Engineer: The target is a putative periplasmic cytochrome c from Sulfurimonas: MKKMILALAATSVLALANDTTVSATMSLMTQGMNQIQAGFLYSNKEDIAAGITVLENANAIFANVDVSHFIKNNNKVQVTHNINKNVDKNIKALKKAVVADNYTDATREYGELTANCIACHKIVRGW

The starting design is a 64-residue minibinder: SHPVVNAFDDEEFAVWIPTNAAFIAYLEALANGDSDGVIEARRQRVIELFEGFQRFVPEHRRRQ

The two are predicted to dock like this:
């Protein structure tokens, strides 16, 4: 019973959950990025911290996404996992930099974060 | 627009890229301790692009 349900549900549920997870996490990442930018623009560290938390949680969930559905060449799946790990490191370092009021570190980590976001999108979209 | 690919499309990225570049330039001015005039000018430029991007995405998606 449980194993048969898992087999039938795994093929359909994993595809639907994977697709829904990608959509939800990218929407949350957009929200988090907007909140980080607004927080800096309006000098609101609470908004910066909240945006970083949203982004960090969304990226941790995205780590479980099977991107092979979007990439015809599965050889690049490991590259996207490595990018996800680097994004997590950038987010954590950005958080530390903001807490420390270290704008040099914050600028570097934000720049690297968005470069990694662009790199992953190039792979997924085939740019 | 399919939920799975509901991240920025190519046109949304094209609009976002200059907004993000302007934001990085603003952060650089803060990090360098540039004059208040430079910091404020960069802040105003980012606000303009950020608000433009915020208007662009819903309108662009409505046309899909």
């Amino acid at each position: 019973m449980k194993k048969m349900i898992l087999a039938l549900a795994a093929t359909s549920v994993l595809a639907l959950a994977n697709d829904t997870t990608v959509s939800a996490t990218m929407s949350l990442m957009t929200q988090g990025m907007n909140q980080i930018q607004a927080g800096f623009l309006y000098s609101n560290k609470e908004d910066i911290a909240a945006g970083i938390t949203v982004l960090e949680n969304a990226n941790a969930i995205f780590a479980n996404v099977d991107v092979s559905h979007f990439i015809k060449n599965n050889n690049k799946v490991q590259v996207t996992h490595n990018i996800n790990k680097n994004v997590d490191k950038n987010i954590k370092a950005l958080k530390k930099a903001v807490v420390a009021d270290n704008y040099t570190d914050a600028t570097r980590e934000y720049g690297e974060l968005t470069a990694n976001c662009i790199a992953c999108h190039k792979i997924v979209r085939g740019w | 627009s399919h939920p799975v690919v509901n991240a920025f499309d190519d046109e949304e990225f094209a609009v976002w890229i200059p907004t993000n570049a302007a934001f990085i330039a603003y952060l650089e001015a803060l990090a360098n301790g540039d004059s208040d005039g430079v910091i404020e000018a960069r802040r105003q430029r980012v606000i303009e692009l950020f608000e433009g991007f915020q208007r662009f995405v819903p309108e662009h998606r409505r046309r899909q």

How does it sit?

Analyst: All structures and binding outcomes here are computed predictions, with nothing measured. The binder's first helix lies along the target: Asp10 and Phe13 meet target Trp127, Trp16 and Asn20 meet target Thr114, and Phe23, Ile24 and Leu27 gather around target Tyr110. At the far end, Leu30 reaches target Tyr103. The binder's opening loop places Phe8 on target Thr30, while its second helix covers target Leu41 and Tyr42.

Engineer: What happens with the binder swaps Phe13Ile + Asn20Ile?

Analyst: Phe13 rests against target His121 and Trp127, and Asn20 hydrogen-bonds to target Tyr110 and Thr114. The mutant is predicted to bind far worse than the start, which remains our template. No reliable pose emerges. Losing either the aromatic contact or the hydrogen bonds could be responsible.

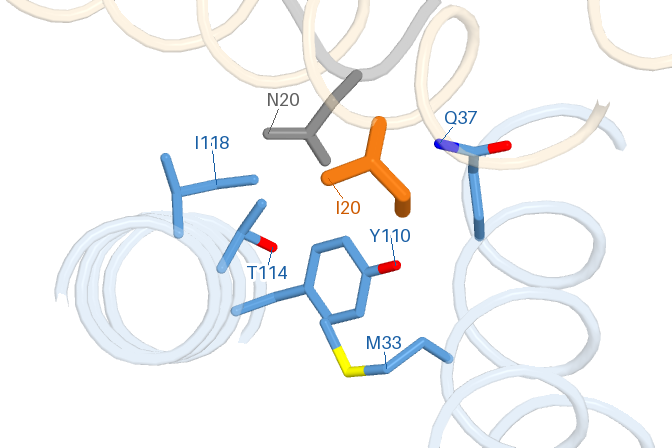
Asn20Ile, with the old side chain in gray, the new one in orange, and target residues including Tyr110 and Thr114 in blue. Each close-up shows one of several predicted models, with close polar atoms joined by dashes; the discussion ignores those that don't recur across predictions.

Engineer: And Phe8Asp, in the opening loop?

Analyst: Phe8 leans on target Thr30, and its backbone hydrogen-bonds to target Arg125. Predicted affinity falls. Asp8 finds no lasting partner and the binder shifts, with its Ala7 leaving target Met26 and its Phe53 meeting target Asn34. A short, charged side chain probably cannot supply the nonpolar contact that seats this loop.

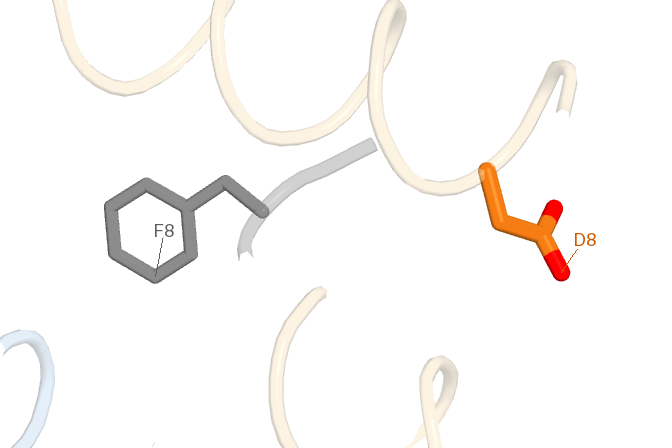
Phe8Asp, with the old binder laid onto the new pose and no target residue near enough to draw.

Engineer: What about Phe50Val?

Analyst: Phe50, on the second helix, lies against target Asn34 and Gln37. This mutant comes out ahead in the prediction and becomes the template. Val50 only grazes Gln37, while binder Ile24 gains contact with target Gly111. Removing a bulky ring from beside two polar side chains may let the first helix settle more comfortably.

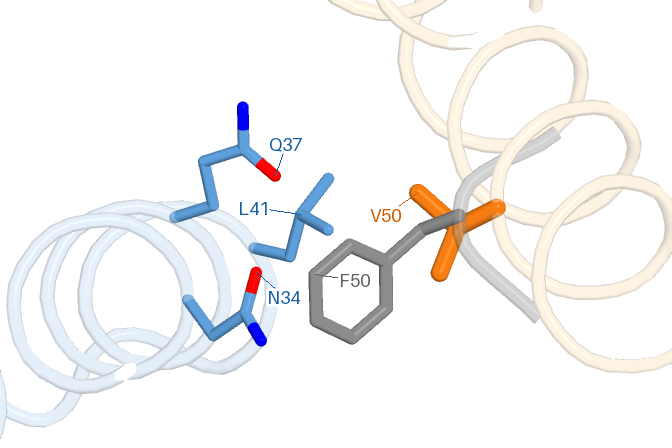
Phe50Val beside target Asn34, Gln37 and Leu41.

Engineer: With Val50 carried forward, how does Ala7Met + Ile24Tyr fare?

Analyst: Ala7 skims target Met26, Ser27 and Thr30, and Ile24 fits against target Tyr110 and Gly111. Predicted binding is far weaker, and the binder has no convincing placement. Tyrosine may be too large where the helices approach so closely, though the methionine could also contribute.

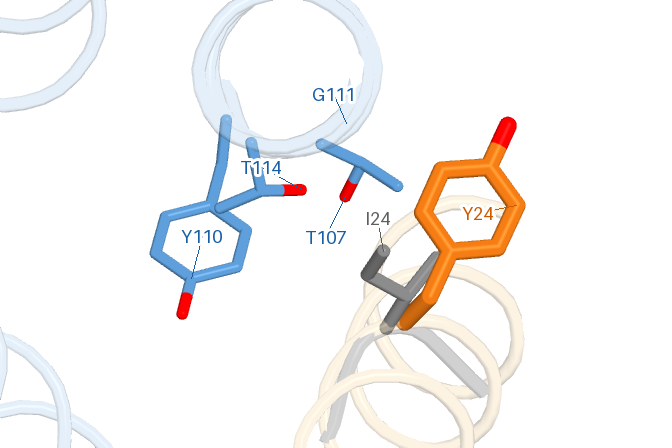
Ile24Tyr laid onto the earlier pose, near target Tyr110, Gly111 and Thr114.

Engineer: And Ile24Met alone?

Analyst: This replaces the same isoleucine against target Tyr110 and Gly111, and it is predicted to diminish binding. Met24 keeps both contacts. Elsewhere, binder Tyr26 gains contact with target Phe40, while binder Glu28 loses target Thr107. Compact, branched isoleucine probably fits this spot better than a longer, flexible chain.

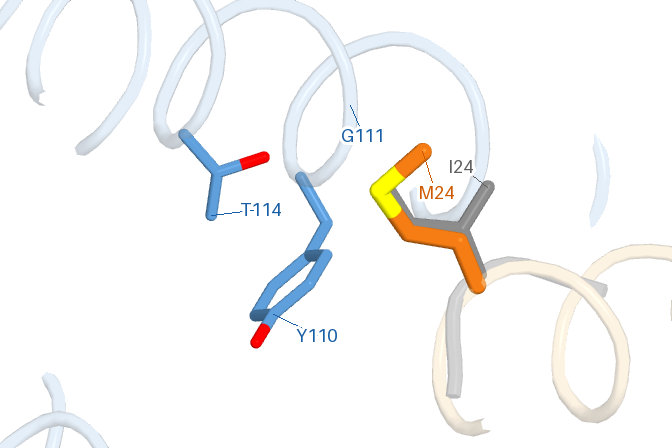
Ile24Met with target Tyr110, Gly111 and Thr114.

Engineer: What does Val4Met + Trp16Lys do?

Analyst: In the template, loop residue Val4 just brushes target Val22, while Trp16 covers target Thr114 and Ile118. The pair comes out far behind in the prediction, without a dependable pose. Trading a broad ring for a charge on a partly nonpolar surface seems the likelier cause, but the two swaps are not separated.

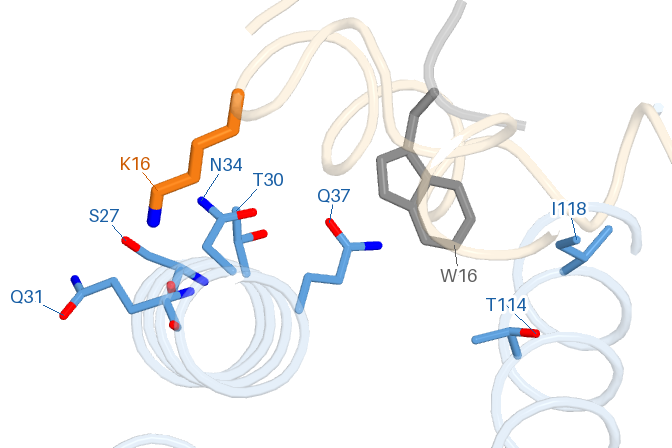
Trp16Lys laid onto the earlier pose, among target residues including Thr30, Thr114 and Ile118.

Engineer: How about Ala7Ile + Asn20Glu?

Analyst: Ala7 lightly touches target Met26, Ser27 and Thr30, and Asn20 nestles against target Tyr110 and Thr114, hydrogen-bonding to both. Predicted affinity falls sharply, leaving no trustworthy arrangement to inspect. Glutamate may bury a charge while removing a hydrogen-bond donor, and isoleucine might also crowd the loop.

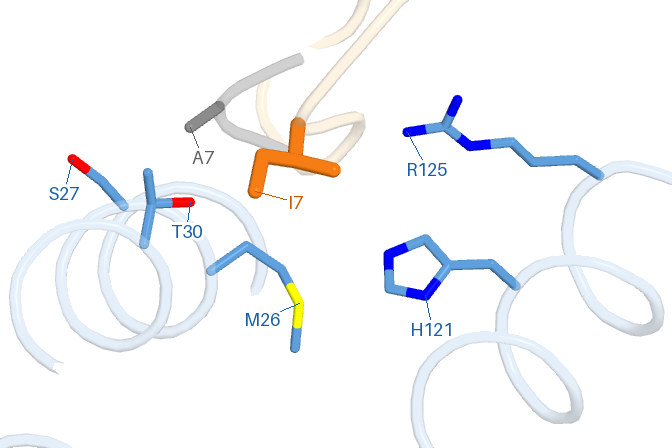
Ala7Ile laid onto the earlier pose, near target Met26, Ser27 and Thr30.

Engineer: What comes of Asp10Trp?

Analyst: At the start of the template's first helix, Asp10 forms a salt bridge with target Arg125 and touches target Trp127. The mutant is predicted to bind much more weakly. Trp10 contacts both but cannot pair charges. Binder Phe8 loses its hold on target Thr30 and Arg125, and binder Trp16 moves from target Ile118 to Met33. The added bulk apparently disturbs its neighbors, and new contacts farther along the helix do not compensate.

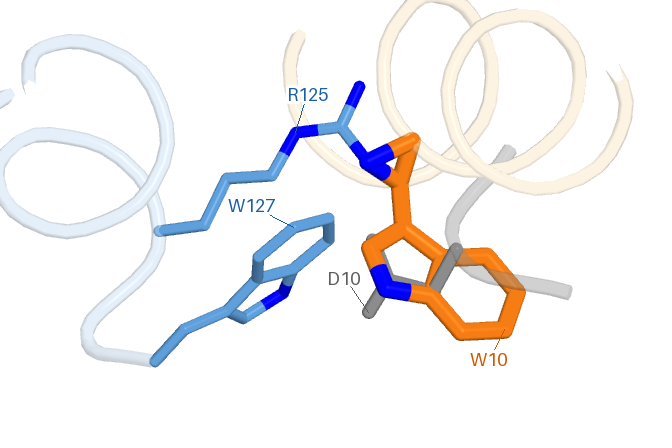
Asp10Trp beside target Arg125 and Trp127.

Engineer: And Asn20His by itself?

Analyst: Asn20 supplies those mid-helix hydrogen bonds to target Tyr110 and Thr114. Histidine is predicted to diminish binding greatly, and no credible pose results. Being polar is evidently not enough here. The site seems to need the size and geometry of asparagine's small amide, which also fits the paired mutants carrying isoleucine or glutamate.

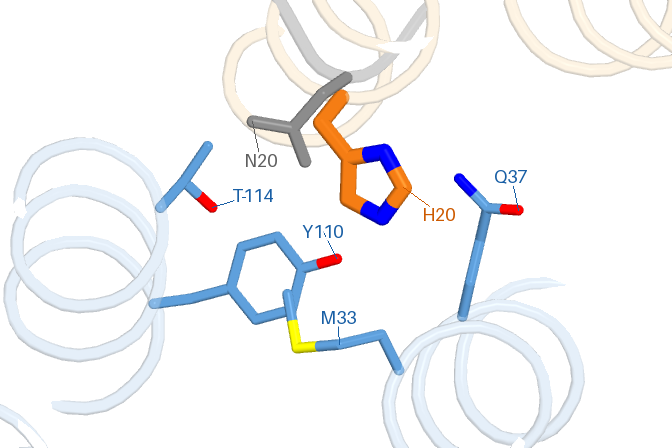
Asn20His among target Met33, Gln37, Tyr110 and Thr114.

Engineer: Where does Asn6Val + Ile17Lys land?

Analyst: Asn6, in the loop, lies against target Arg125 and hydrogen-bonds to it, while Ile17, on the first helix, grazes target Ile118. The mutant lands far behind in the prediction, with its placement unresolved. Valine's side chain cannot hydrogen-bond, and lysine brings charge near a nonpolar residue, so either could be at fault.

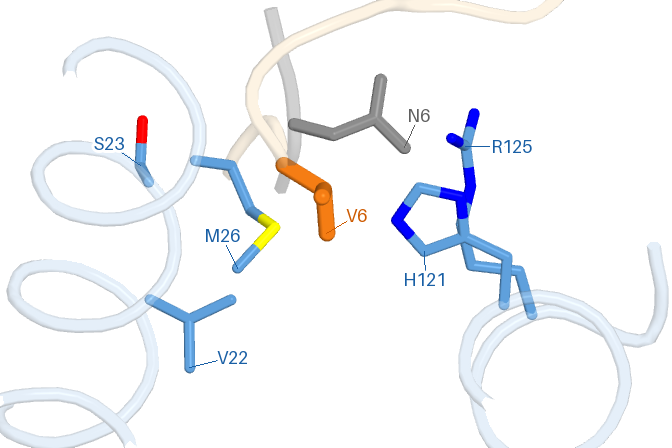
Asn6Val with nearby target residues, including Ser23, Met26 and Arg125.

Engineer: What about Val4Leu + Phe23Leu?

Analyst: Val4 has only a glancing contact with target Val22, whereas Phe23 sits among target Gln37, Phe40, Leu41 and Tyr110. Predicted affinity drops steeply, and no pose is reliable. Leucine probably cannot reproduce the ring's fit in that partly aromatic pocket, although a contribution from the loop swap cannot be excluded.

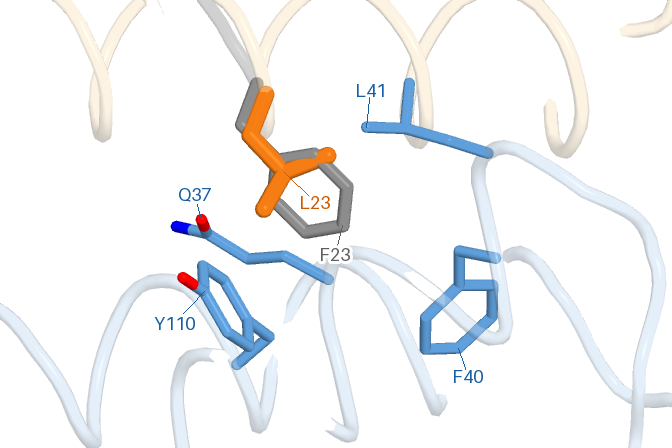
Phe23Leu laid onto the earlier pose, among target Gln37, Phe40, Leu41 and Tyr110.

Engineer: How does Asp10Gly compare with the template?

Analyst: It removes the aspartate that pairs with target Arg125 and rests on target Trp127. This mutant is predicted to bind worse. Gly10 hardly reaches either residue. Both glycine and tryptophan give up the salt bridge, which suggests the negative charge matters, and glycine may also loosen the start of the helix.

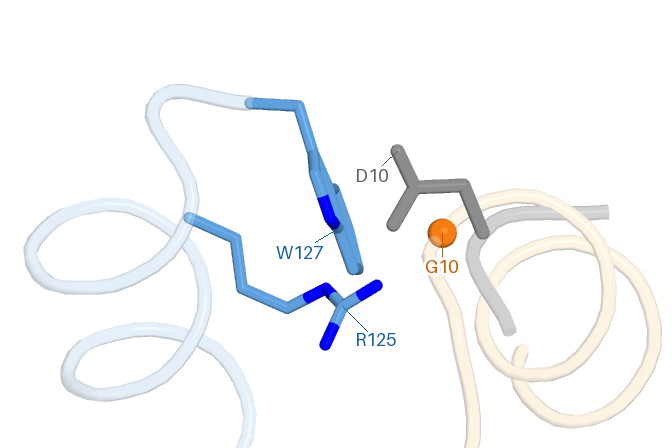
Asp10Gly near target Arg125 and Trp127.

Engineer: And Phe23Tyr?

Analyst: That adds a hydroxyl to the ring enclosed by target Gln37, Phe40, Leu41 and Tyr110. The mutant is predicted to bind far more weakly and has no well-defined pose. The pocket probably lacks room or a partner for the hydroxyl. Together with the leucine mutant, this suggests a close match to phenylalanine.

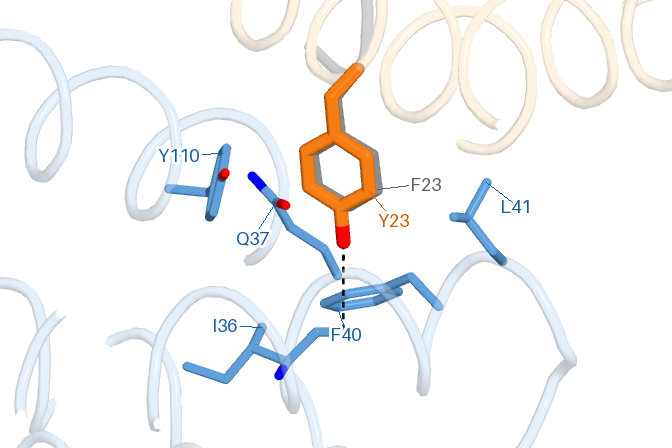
Phe23Tyr among target Ile36, Gln37, Phe40, Leu41 and Tyr110.

Engineer: What happens with Phe8Leu + Leu30Arg?

Analyst: Phe8 touches target Thr30 and bonds through its backbone to target Arg125, while Leu30 rests on target Tyr103. Predicted affinity rises, so both swaps join Val50 in the template. Leu8 preserves both loop interactions, and Arg30 adds a hydrogen bond to Tyr103 while still lying against it.

The middle of the helix adjusts too. Binder Trp16 trades target Thr114 and Ile118 for Met33, binder Asn20 sits less snugly on Thr114 but gains a hydrogen bond to target Gln37, and binder Ile24 reaches Thr114. Leucine plausibly retains the nonpolar character that aspartate lacks, and arginine suits tyrosine by offering a long stem with a polar tip. Neither swap can be credited alone.

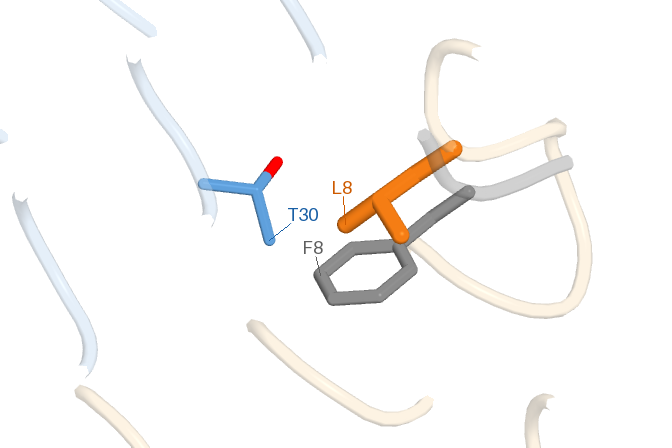
Phe8Leu beside target Thr30.

Engineer: On that template, what does Asp9Glu do?

Analyst: Asp9, just before the first helix, makes only slight contact with target Arg125. Predicted binding is about the same, and the template stays. Glu9 brushes Arg125 just as lightly, so the length of this acidic side chain seems to matter little.

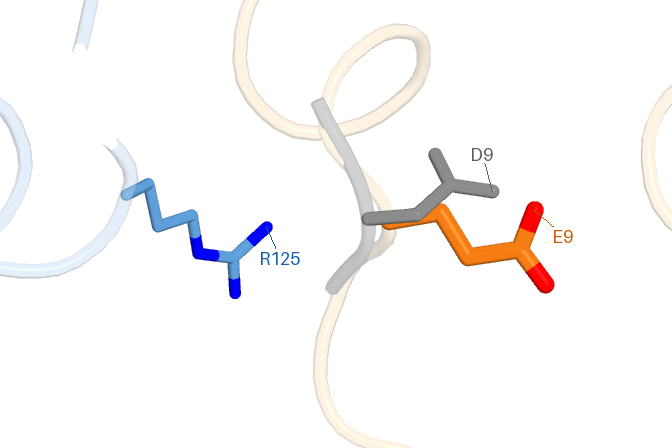
Asp9Glu near target Arg125.

Engineer: And Ala7Ser?

Analyst: In this template, Ala7 sits against target Met26. The mutant comes out roughly level in the prediction and is not carried forward. Ser7 skims target Met26 and Ser27, and binder Tyr26 loses its packing against target Phe40. Serine is probably small enough to be tolerated in the loop.

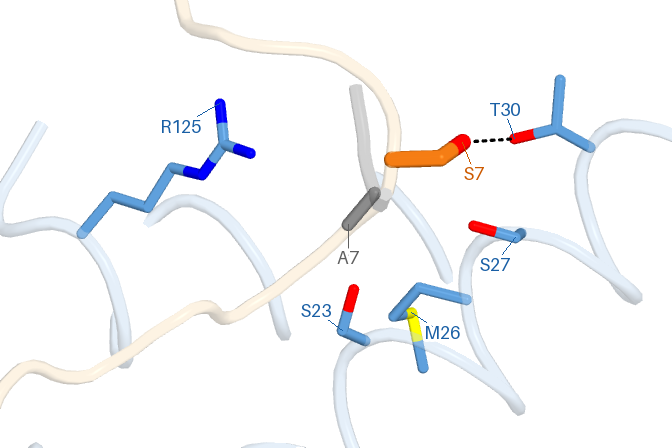
Ala7Ser with target residues including Met26, Ser27 and Thr30.

Engineer: What about Val4His?

Analyst: Val4 now has no consistent partner on the target. Predicted affinity is essentially unchanged, so valine stays. His4 makes only faint contact with target Thr20, Ser23 and Ala24, suggesting that this position lies at the fringe of the interface.

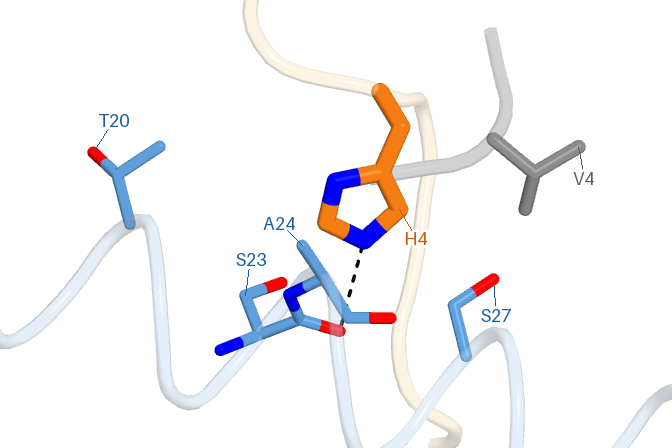
Val4His near target Thr20, Ser23, Ala24 and Ser27.

Engineer: How does Ile24Arg fare?

Analyst: Ile24 currently fits against target Tyr110 and Thr114. The mutant is predicted to bind much worse. Arg24 touches the same pair, so the local contacts alone do not explain it. Elsewhere, binder Asn20 loses its hydrogen bond to target Gln37, and binder Asp10 leaves target Trp127 and presses on target Arg125, while binder Ile17 meets Trp127. Accommodating a long, charged chain may displace the helix, consistent with this position preferring something compact.

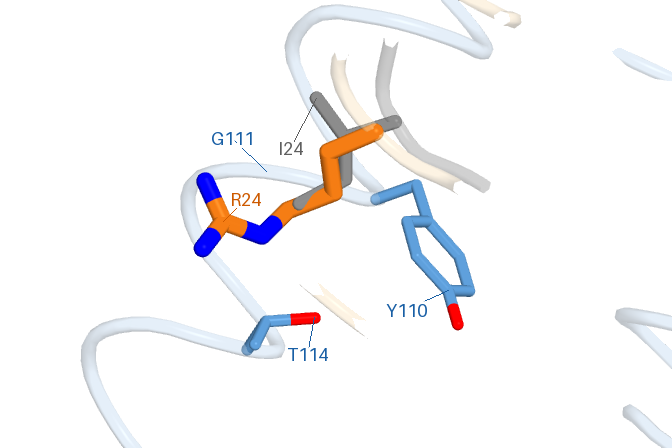
Ile24Arg beside target Tyr110, Gly111 and Thr114.

Engineer: And Ile17Glu + Ile47Arg?

Analyst: Ile17 lightly touches target Ile118, and Ile47, on the second helix, covers target Leu41 and Tyr42. The pair comes out far behind in the prediction, with no dependable placement. Both swaps put charge beside largely nonpolar target side chains, a plausible cost that cannot be divided between them.

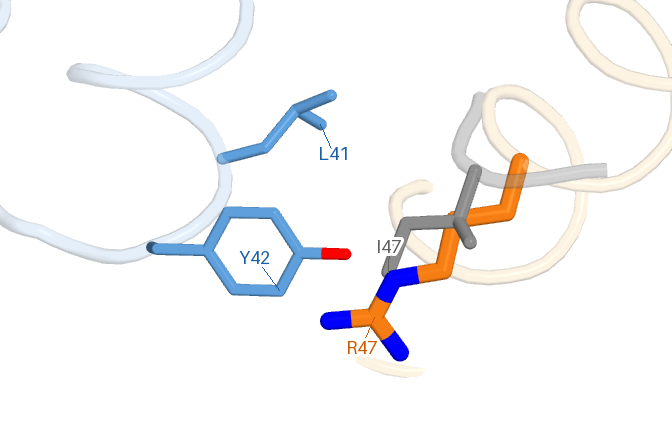
Ile47Arg beside target Leu41 and Tyr42.

Engineer: Which design is best overall?

Analyst: The template carrying Phe8Leu + Leu30Arg + Phe50Val, which is predicted to bind far more tightly than the start and has a confidently modelled interface: SHPVVNALDDEEFAVWIPTNAAFIAYLEARANGDSDGVIEARRQRVIELVEGFQRFVPEHRRRQ

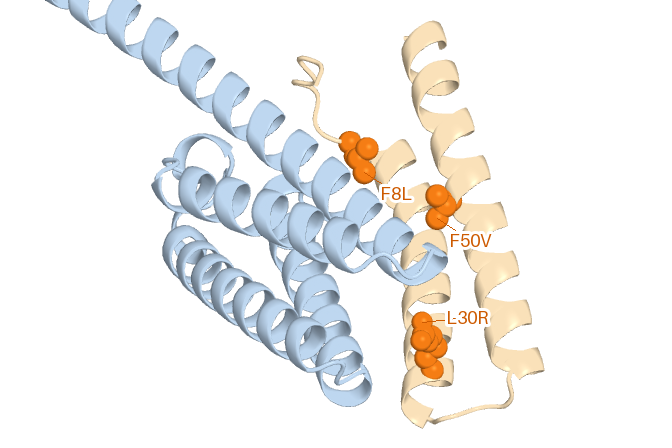
The whole final complex, with the target in pale blue, the binder in pale orange, and binder Leu8, Arg30 and Val50 as orange spheres.

Engineer: So what does this target want from a binder?

Analyst: The predictions favor a closely fitted first helix. Single swaps give the clearest support to binder Asp10 for its charge beside target Arg125, Asn20 for a small amide among target Gln37, Tyr110 and Thr114, Phe23 for an unsubstituted ring beside target Phe40, and Ile24 for compact nonpolar contact with target Tyr110. Aromatic residues at binder positions 13 and 16 and nonpolar ones at 17 and 47 also look useful, though that evidence comes from paired swaps.

Around this core, the predictions favor a nonpolar side chain at binder position 8 and valine over phenylalanine at 50. Binder Arg30 against target Tyr103 is favored in combination with Leu8. Binder positions 4, 7 and 9 tolerate the single swaps tried. The things to avoid are charge at 8 or 24, longer side chains at 20 or 24, a hydroxyl on the ring at 23, and loss of the acid at 10.